# Reading the interface of a minibinder against a LytTR-type domain

The starting design was a helical minibinder of 63 residues, modelled against an HTH LytTR-type domain-containing protein from Lactobacillales.

Target sequence: MKLLLKEDANIEETMIEVTYKTYDRKLQQLINLVEEKNIDLPGKYQGETHFINMKDVCYIESVDNLTFLYTDQLVFESKEKLYFFEERLLNTSFLRISKNTLLNMDYLKSVSVLPNYKLEAKLLNLEKLVINRHYTKNIKAYLNI

Starting binder: GEEDLSPIEQAELRQRRRREEFLASPGSPRDRNAFQVDPRLYKGEEYADMERLMQALKRLKQQ

Predicted structure:
Amino acid sequence: MKLLLKEDANIEETMIEVTYKTYDRKLQQLINLVEEKNIDLPGKYQGETHFINMKDVCYIESVDNLTFLYTDQLVFESKEKLYFFEERLLNTSFLRISKNTLLNMDYLKSVSVLPNYKLEAKLLNLEKLVINRHYTKNIKAYLNI
Amino acid sequence: GEEDLSPIEQAELRQRRRREEFLASPGSPRDRNAFQVDPRLYKGEEYADMERLMQALKRLKQQ
């Protein structure tokens, strides 16, 4: 890692600029330290709108034009499309693992190889998800494997 | 059957089934080919540099 320091007496706030090859977990940890993103996501439970902190969401899945936010305890429903959540969660620990699913990589316990170039993601909330062939490259890059 | 469930009830059922499948993994063998996602496994020189940078950034934020 290379550090460049530039002094400028006229700035109001110290700036951090990062140039990187691969958006990996170490970069995400650095971003979390600097920005401390606190993103709340809209979801409905029993007809009531809730705002769920992104840190509590294990994964987001779209089925039949509806989107579901899965937490350890509850599932929330949203009429927003998956791309709405993907945009809102840009530069976070969330990565797309299939056409229909965003995974919070902070809940990833382990990854193993499956047939047909897929990966199996075992999650801390005791679930298993499939990372489809098209998305494995980005997941492996994130994990530096 | 399952077609009689509301969309949210179907999602809840899918999550339950995923958890059942997870728990039914017989002899969960610490899957020898699995990559374990443990940040402590990155303790080499590169990880030490990142920790120092993070500590330095924490000090700057306190000022």
């Amino acid at each position: 890692m290379k550090l460049l320091l530039k002094e400028d007496a006229n700035i109001e706030e110290t700036m951090i600029e990062v140039t990187y090859k691969t958006y990996d977990r170490k970069l995400q940890q650095l971003i979390n330290l600097v920005e401390e993103k606190n993103i709340d996501l809209p979801g409905k439970y029993q007809g009531e709108t809730h705002f769920i902190n992104m840190k509590d969401v294990c994964y987001i899945e779209s089925v039949d034009n509806l989107t579901f936010l899965y937490t350890d305890q509850l599932v929330f429903e949203s009429k927003e499309k998956l791309y709405f959540f993907e945009e809102r969660l840009l530069n976070t620990s969330f990565l797309r693992i299939s056409k229909n699913t965003l995974l919070n990589m902070d809940y990833l316990k382990s990854v193993s190889v499956l047939p047909n170039y897929k990966l199996e993601a075992k999650l801390l909330n005791l679930e298993k998800l499939v990372i489809n062939r098209h998305y494995t490259k980005n997941i492996k890059a994130y994990l530096n494997i | 059957g399952e077609e009689d469930l509301s969309p949210i009830e179907q999602a809840e059922l899918r999550q339950r089934r995923r958890r059942e499948e997870f728990l039914a993994s017989p002899g969960s063998p610490r899957d020898r080919n699995a990559f374990q996602v443990d940040p402590r496994l990155y303790k080499g020189e590169e990880y030490a540099d990142m920790e120092r940078l993070m500590q330095a950034l924490k000090r700057l934020k306190q000022q």

Binder helix 1 lay across the target's strands. Its Ile8 and Ala11 covered a patch around target Phe68, Tyr70 and Val75, while its Arg14 and Arg18 formed salt bridges with target Glu61, and its Arg19 with target Asp72. In a binder loop, Phe35 and Val37 made backbone hydrogen bonds to target Val111 and Lys109. Helix 3 rested against target Met1, Ile16, Lys26, Leu30 and Leu33.

Every structure and outcome here reflects a computed view of the interface, not a laboratory measurement.

## 1. Gln62→Glu

In short, Gln62→Glu likely made no difference to predicted binding. Neither side chain kept a steady hold on the target from this position at the end of helix 3, so the new charge had no evident partner. The starting design remained the running best.

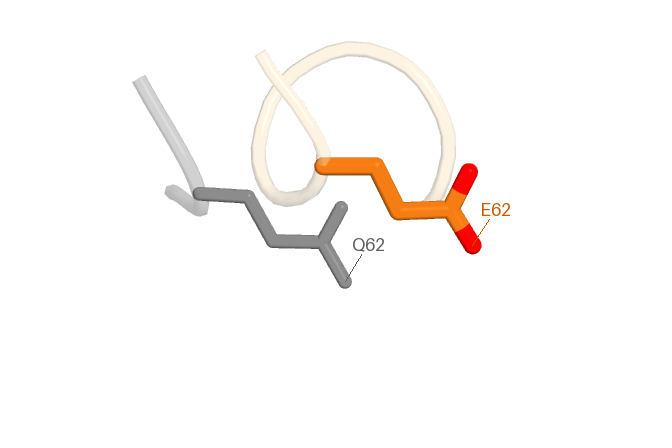
Gln62→Glu, with the old side chain gray and the new one orange; target residues, blue in these close-ups, are too distant to be drawn here. Here and below, any dashes link polar atoms that lie close in one sampled model; the description keeps to bonds found in a majority of the models.

## 2. Gln15→Arg + Met54→Leu

Introducing Gln15→Arg + Met54→Leu decreased the binder's predicted affinity. In helix 1, Gln15 had hydrogen-bonded to target Glu127 and the Thr71 backbone. The longer arginine also reached target Gln73, Leu74 and Val75, but gave up the Glu127 hydrogen bond. In helix 3, leucine lost methionine's contact with target Leu33. Either edit could have been responsible, and neither was kept.

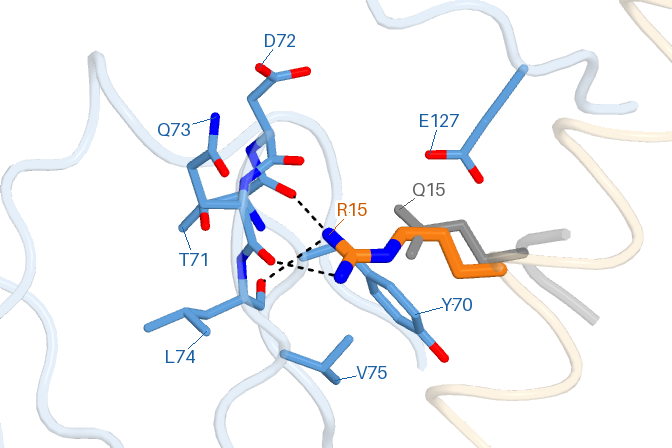
Gln15→Arg among target residues including Tyr70, Thr71, Gln73 and Glu127.

## 3. Glu21→Leu + Asp38→Asn

With Glu21→Leu + Asp38→Asn, the prediction was that the binder might well bind less avidly. Position 21 in helix 1 only grazed target Lys128 before and after, while loop position 38 traded a glancing contact with target Arg25 for one with Lys109. Binder Tyr42 also left target Arg25. Removing acids near basic residues may have cost some attraction, though such faint contacts explained little. The mutant was set aside.

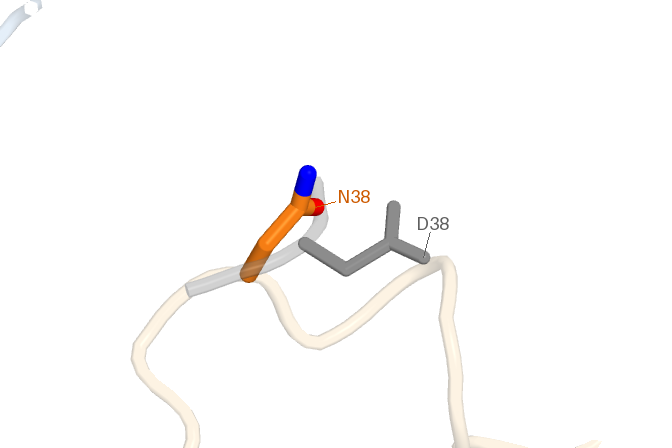
Asp38→Asn, with no target residue near enough to draw.

## 4. Pro26→Ala

The computed change in binding for Pro26→Ala was an increase. Proline, in the loop after helix 1, had made no lasting contact, and alanine merely brushed target Lys122. The gains lay nearby: binder Ser25 hydrogen-bonded to that lysine, and binder Arg30 settled against target Ser112 and Leu114. Proline restricts the backbone, so its removal plausibly let these neighbours adjust. This mutant became the running best.

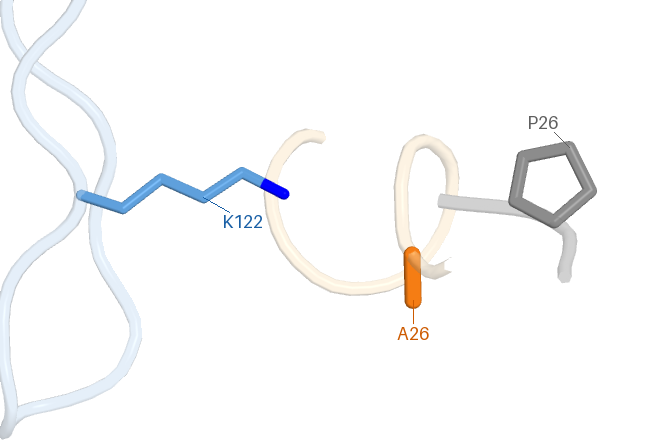
Pro26→Ala beside target Lys122, with the old binder laid onto the new pose.

## 5. Leu41→Ile

The Leu41→Ile mutant was predicted to bind about as well as the running best. Neither isomer engaged the target steadily from this loop position. The pose shifted, with helix 3 losing some packing around target Leu30 and Leu33 and gaining some at Ile16, an exchange that apparently balanced. The edit was not carried forward.

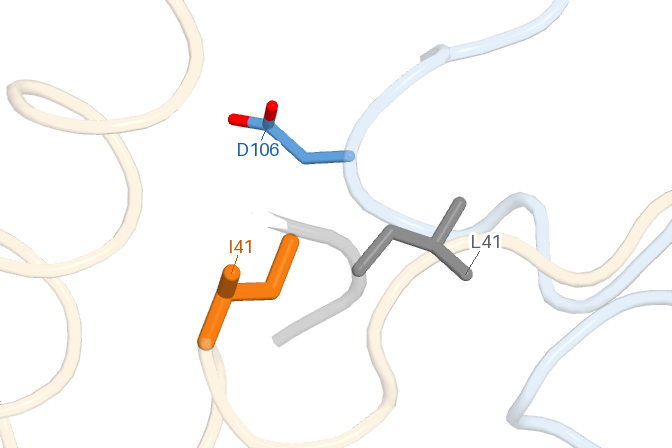
Leu41→Ile near target Asp106, with the old binder laid onto the new pose.

## 6. Val37→Ala + Tyr42→Phe

The verdict on Val37→Ala + Tyr42→Phe was likely no change in modelled binding. Alanine preserved the loop's backbone hydrogen bond to target Lys109 and still touched Leu108 and Leu143, suggesting that valine's extra bulk was dispensable. Phenylalanine leaned on target Arg25, whereas tyrosine had leaned on Lys26. The running best stood.

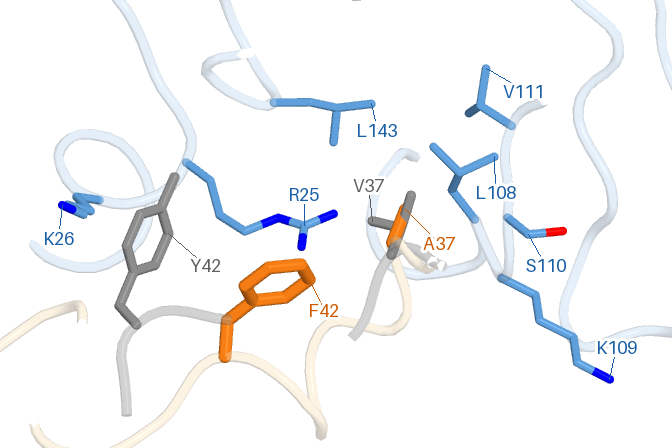
Val37→Ala + Tyr42→Phe with target residues including Arg25, Lys26, Leu108, Lys109 and Leu143.

## 7. Tyr42→Asp

Introducing Tyr42→Asp left predicted affinity essentially unchanged. The short acid lost the ring's contact with target Lys26, and binder Ser25 lost its hydrogen bond to target Lys122. Neither interaction seemed to contribute much in this pose. Tyrosine was retained.

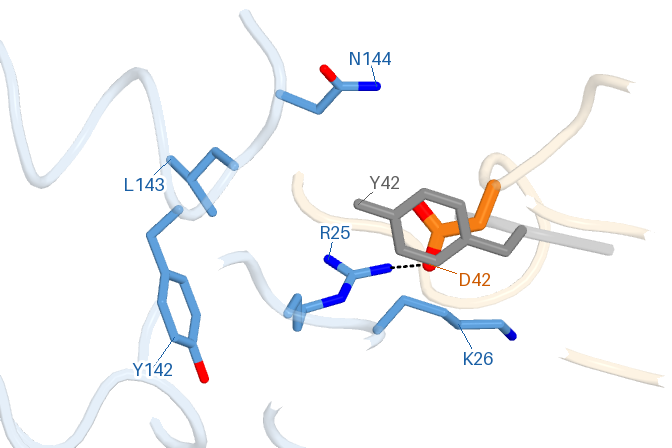
Tyr42→Asp with target Arg25, Lys26, Tyr142, Leu143 and Asn144.

## 8. Glu12→Arg + Arg19→Pro

With Glu12→Arg + Arg19→Pro, the binder was expected to bind far less avidly, and it could no longer be placed reliably on the target. Glu12 had rested on target Val75. Arg19 had paired with target Asp72 and hydrogen-bonded to the backbone there and at Asn125. Proline could supply none of those bonds and probably distorted helix 1, although the charge reversal at position 12 may also have mattered. Both edits were dropped.

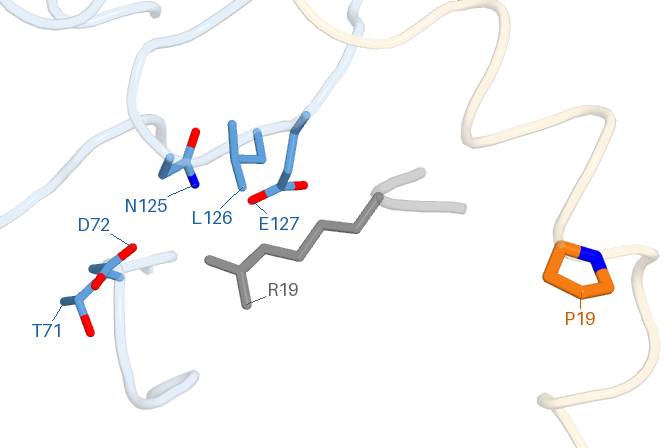
Arg19→Pro laid onto the earlier design's pose, near target Asp72, Asn125, Leu126 and Glu127.

## 9. Ser28→Thr + Met54→Ala

For Ser28→Thr + Met54→Ala, predicted binding registered an increase. Loop position 28 had no steady partner in either form. Met54 had lain against target Gln29 and Leu33, but alanine sat at the fringe of target Val113, because the pose had changed.

Helix 3 now occupied a different surface. Binder Leu53 left target Leu30 for Leu119, Thr136 and Ile139, and binder Leu57 met target Val111, Ile139 and Leu143. A small residue at 54 may have let the helix settle into this largely hydrophobic site, but neither edit was tested alone. Both joined Pro26→Ala in the running best.

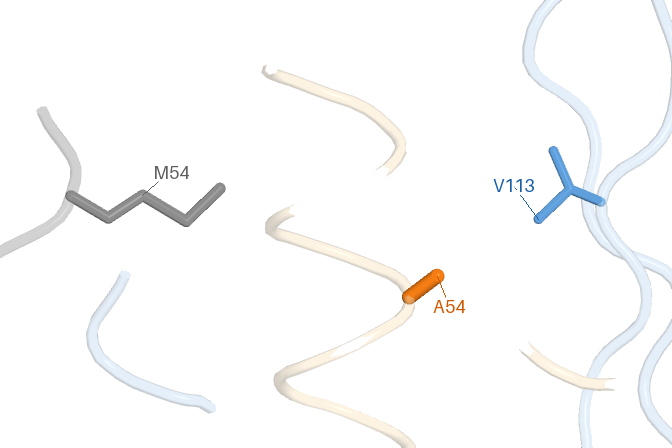
Met54→Ala beside target Val113, with the old binder laid onto the new pose.

## 10. Arg18→Gly + Asp31→Gln

In brief, the prediction for Arg18→Gly + Asp31→Gln was much worse binding. Glycine erased Arg18's salt bridge to target Glu61, its hydrogen bond to Tyr59 and its packing against Glu127 and Leu129. Binder Arg14 lost its bridge to Glu61 as well. In helix 2, Gln31 kept only a hydrogen bond to target Lys122, where aspartate had formed a salt bridge. Lost charge pairing and glycine's poor helix propensity were both plausible causes, and the mutant was discarded.

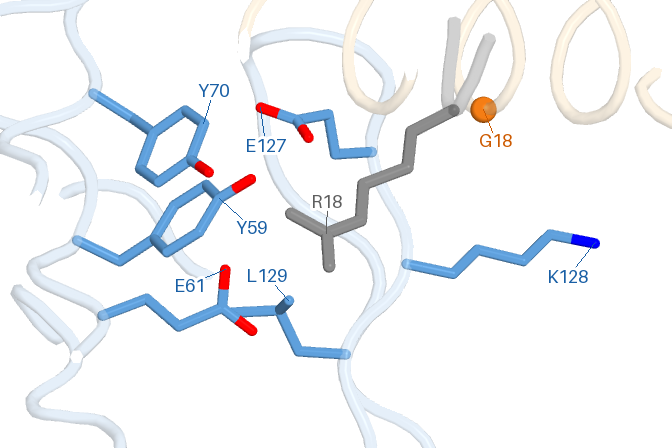
Arg18→Gly with target residues including Tyr59, Glu61, Glu127 and Leu129.

## 11. Arg30→Tyr

For the Arg30→Tyr mutant, the modelled interface bound much as before. From helix 2, tyrosine covered target Ser112 and Leu114 as arginine had. It added a hydrogen bond to target Glu120, perhaps offset by the loss of the backbone bond to Ser112 and of binder Ser25's bond to target Lys122. Arginine stayed.

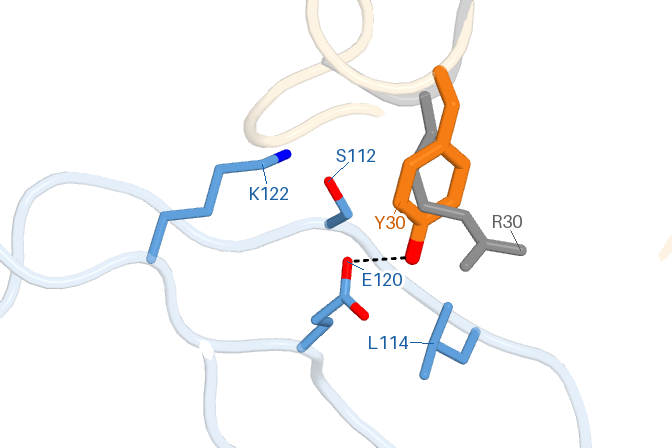
Arg30→Tyr with target Ser112, Leu114, Glu120 and Lys122.

## 12. Arg30→Leu + Leu57→Glu

Introducing Arg30→Leu + Leu57→Glu sharply decreased predicted affinity. Leu30 preserved arginine's contacts with target Ser112 and Leu114. Glu57, however, lost leucine's hold on target Val111, Ile139 and Leu143, and the pose moved. Burying a carboxylate among nonpolar side chains is costly, making position 57 the likelier cause, though it was not isolated. Neither edit was kept.

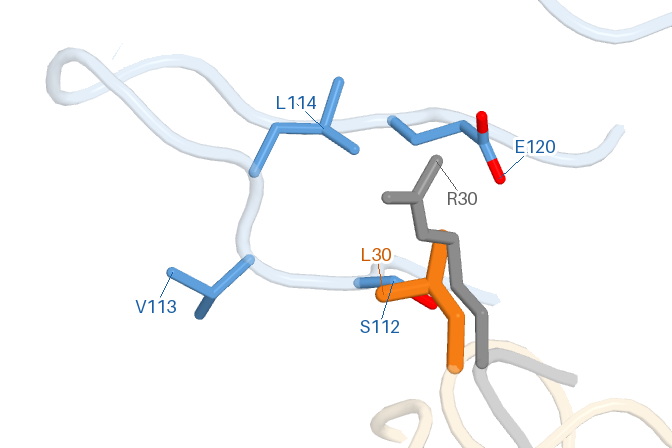
Arg30→Leu with target Ser112, Val113, Leu114 and Glu120.

## 13. Arg18→Ala + Leu53→Val

With Arg18→Ala + Leu53→Val, the binder might well bind far less avidly, according to the prediction. Ala18 still touched target Glu127 but could not bond to Tyr59 or Glu61. The pose shifted, and Val53 lay on target Leu30, away from Leu119, Thr136 and Ile139. Since alanine suits helices, any cost at position 18 probably came from lost interactions, while the shorter valine may have unseated helix 3. The running best was unchanged.

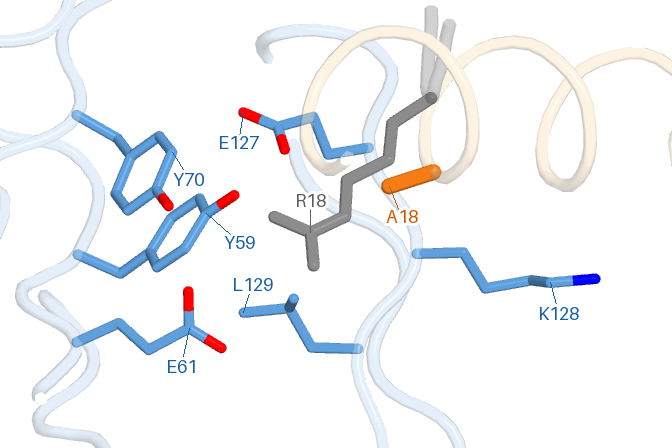
Arg18→Ala with target residues including Tyr59, Glu61 and Glu127.

## 14. Ile8→Arg + Arg18→Tyr

The computed change in binding for Ile8→Arg + Arg18→Tyr was a large decrease. No dependable pose emerged, so only the former contacts offered clues. Ile8 had nestled against target Phe68, Val75, Phe76 and Glu77, a mostly nonpolar patch that seemed ill suited to arginine. Tyrosine at 18 offered bulk but no positive charge for target Glu61. The pair was rejected.

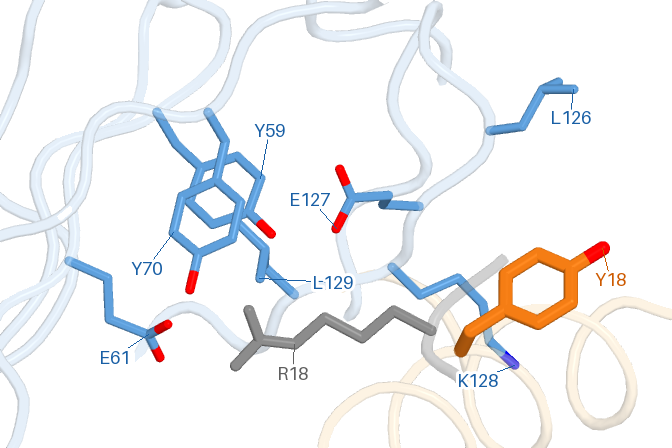
Arg18→Tyr laid onto the earlier design's pose, near target Tyr59, Glu61, Tyr70 and Glu127.

## 15. Glu12→Phe + Glu46→Met

For the Glu12→Phe + Glu46→Met mutant, the interface was predicted to bind worse. Phenylalanine touched target Val75, as glutamate had. In helix 3, methionine lost Glu46's hydrogen bond and packing with target Tyr117, and the pose shifted. That missing polar link offered the simpler explanation, although the bulky ring could have contributed. Neither edit went forward.

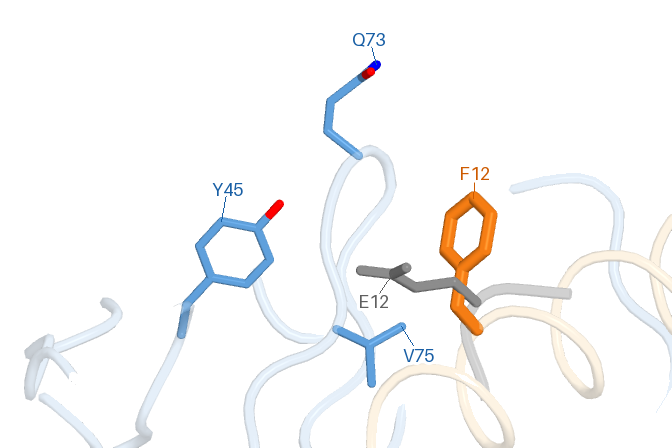
Glu12→Phe with target Tyr45, Gln73 and Val75.

## 16. Arg30→Asn

Put briefly, Arg30→Asn likely left predicted binding where it was. Asparagine replaced arginine's packing against target Ser112 and Leu114 with side-chain hydrogen bonds to Ser112 and Glu120, while binder Ser25 lost its bond to target Lys122. As with tyrosine, the site appeared to accept different chemistry. The edit was not adopted.

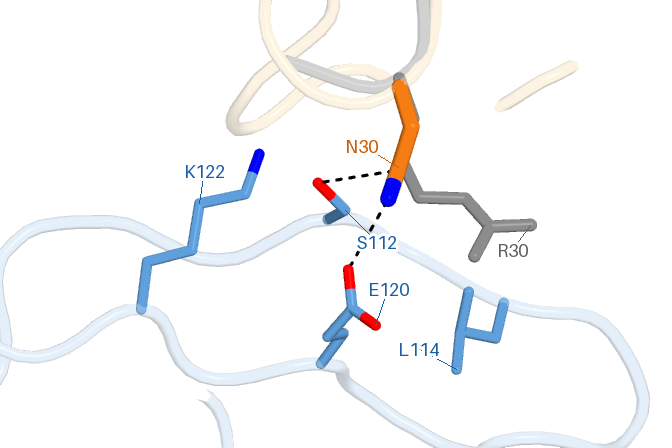
Arg30→Asn with target Ser112, Leu114, Glu120 and Lys122.

## The best design and what the target favored

The best design was mutant 9, carrying Pro26→Ala + Ser28→Thr + Met54→Ala. It was predicted to bind far better than the start, with a confidently modelled interface.

Final binder: GEEDLSPIEQAELRQRRRREEFLASAGTPRDRNAFQVDPRLYKGEEYADMERLAQALKRLKQQ

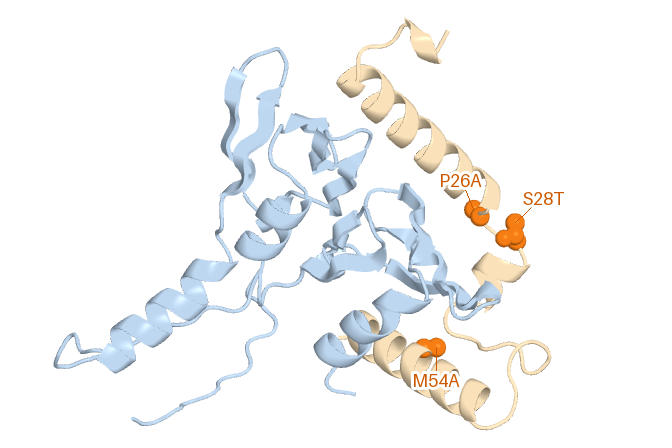
The final complex, with the target pale blue, the binder pale orange and side chains that differ from the start as orange spheres.

On binder helix 1, the predictions favored hydrophobic Ile8 against the target's Phe68 patch, hydrogen-bonding Gln15, and arginines at 14, 18 and 19 facing target Glu61 and Asp72. On helix 3, they favored leucines at 53 and 57 against the nonpolar surface around target Ile139, with Glu46 bonding to target Tyr117. These preferences rested on contacts and paired edits, so individual contributions remained uncertain.

Alanine was preferred to proline at binder position 26, and a small Ala54 was favored together with Thr28. Position 30 tolerated arginine, tyrosine or asparagine. The changes to avoid, judging from the poorest predictions, were replacing Arg18, putting proline or glycine in the middle of helix 1, shortening Leu53, and placing a charge at hydrophobic positions 8 or 57.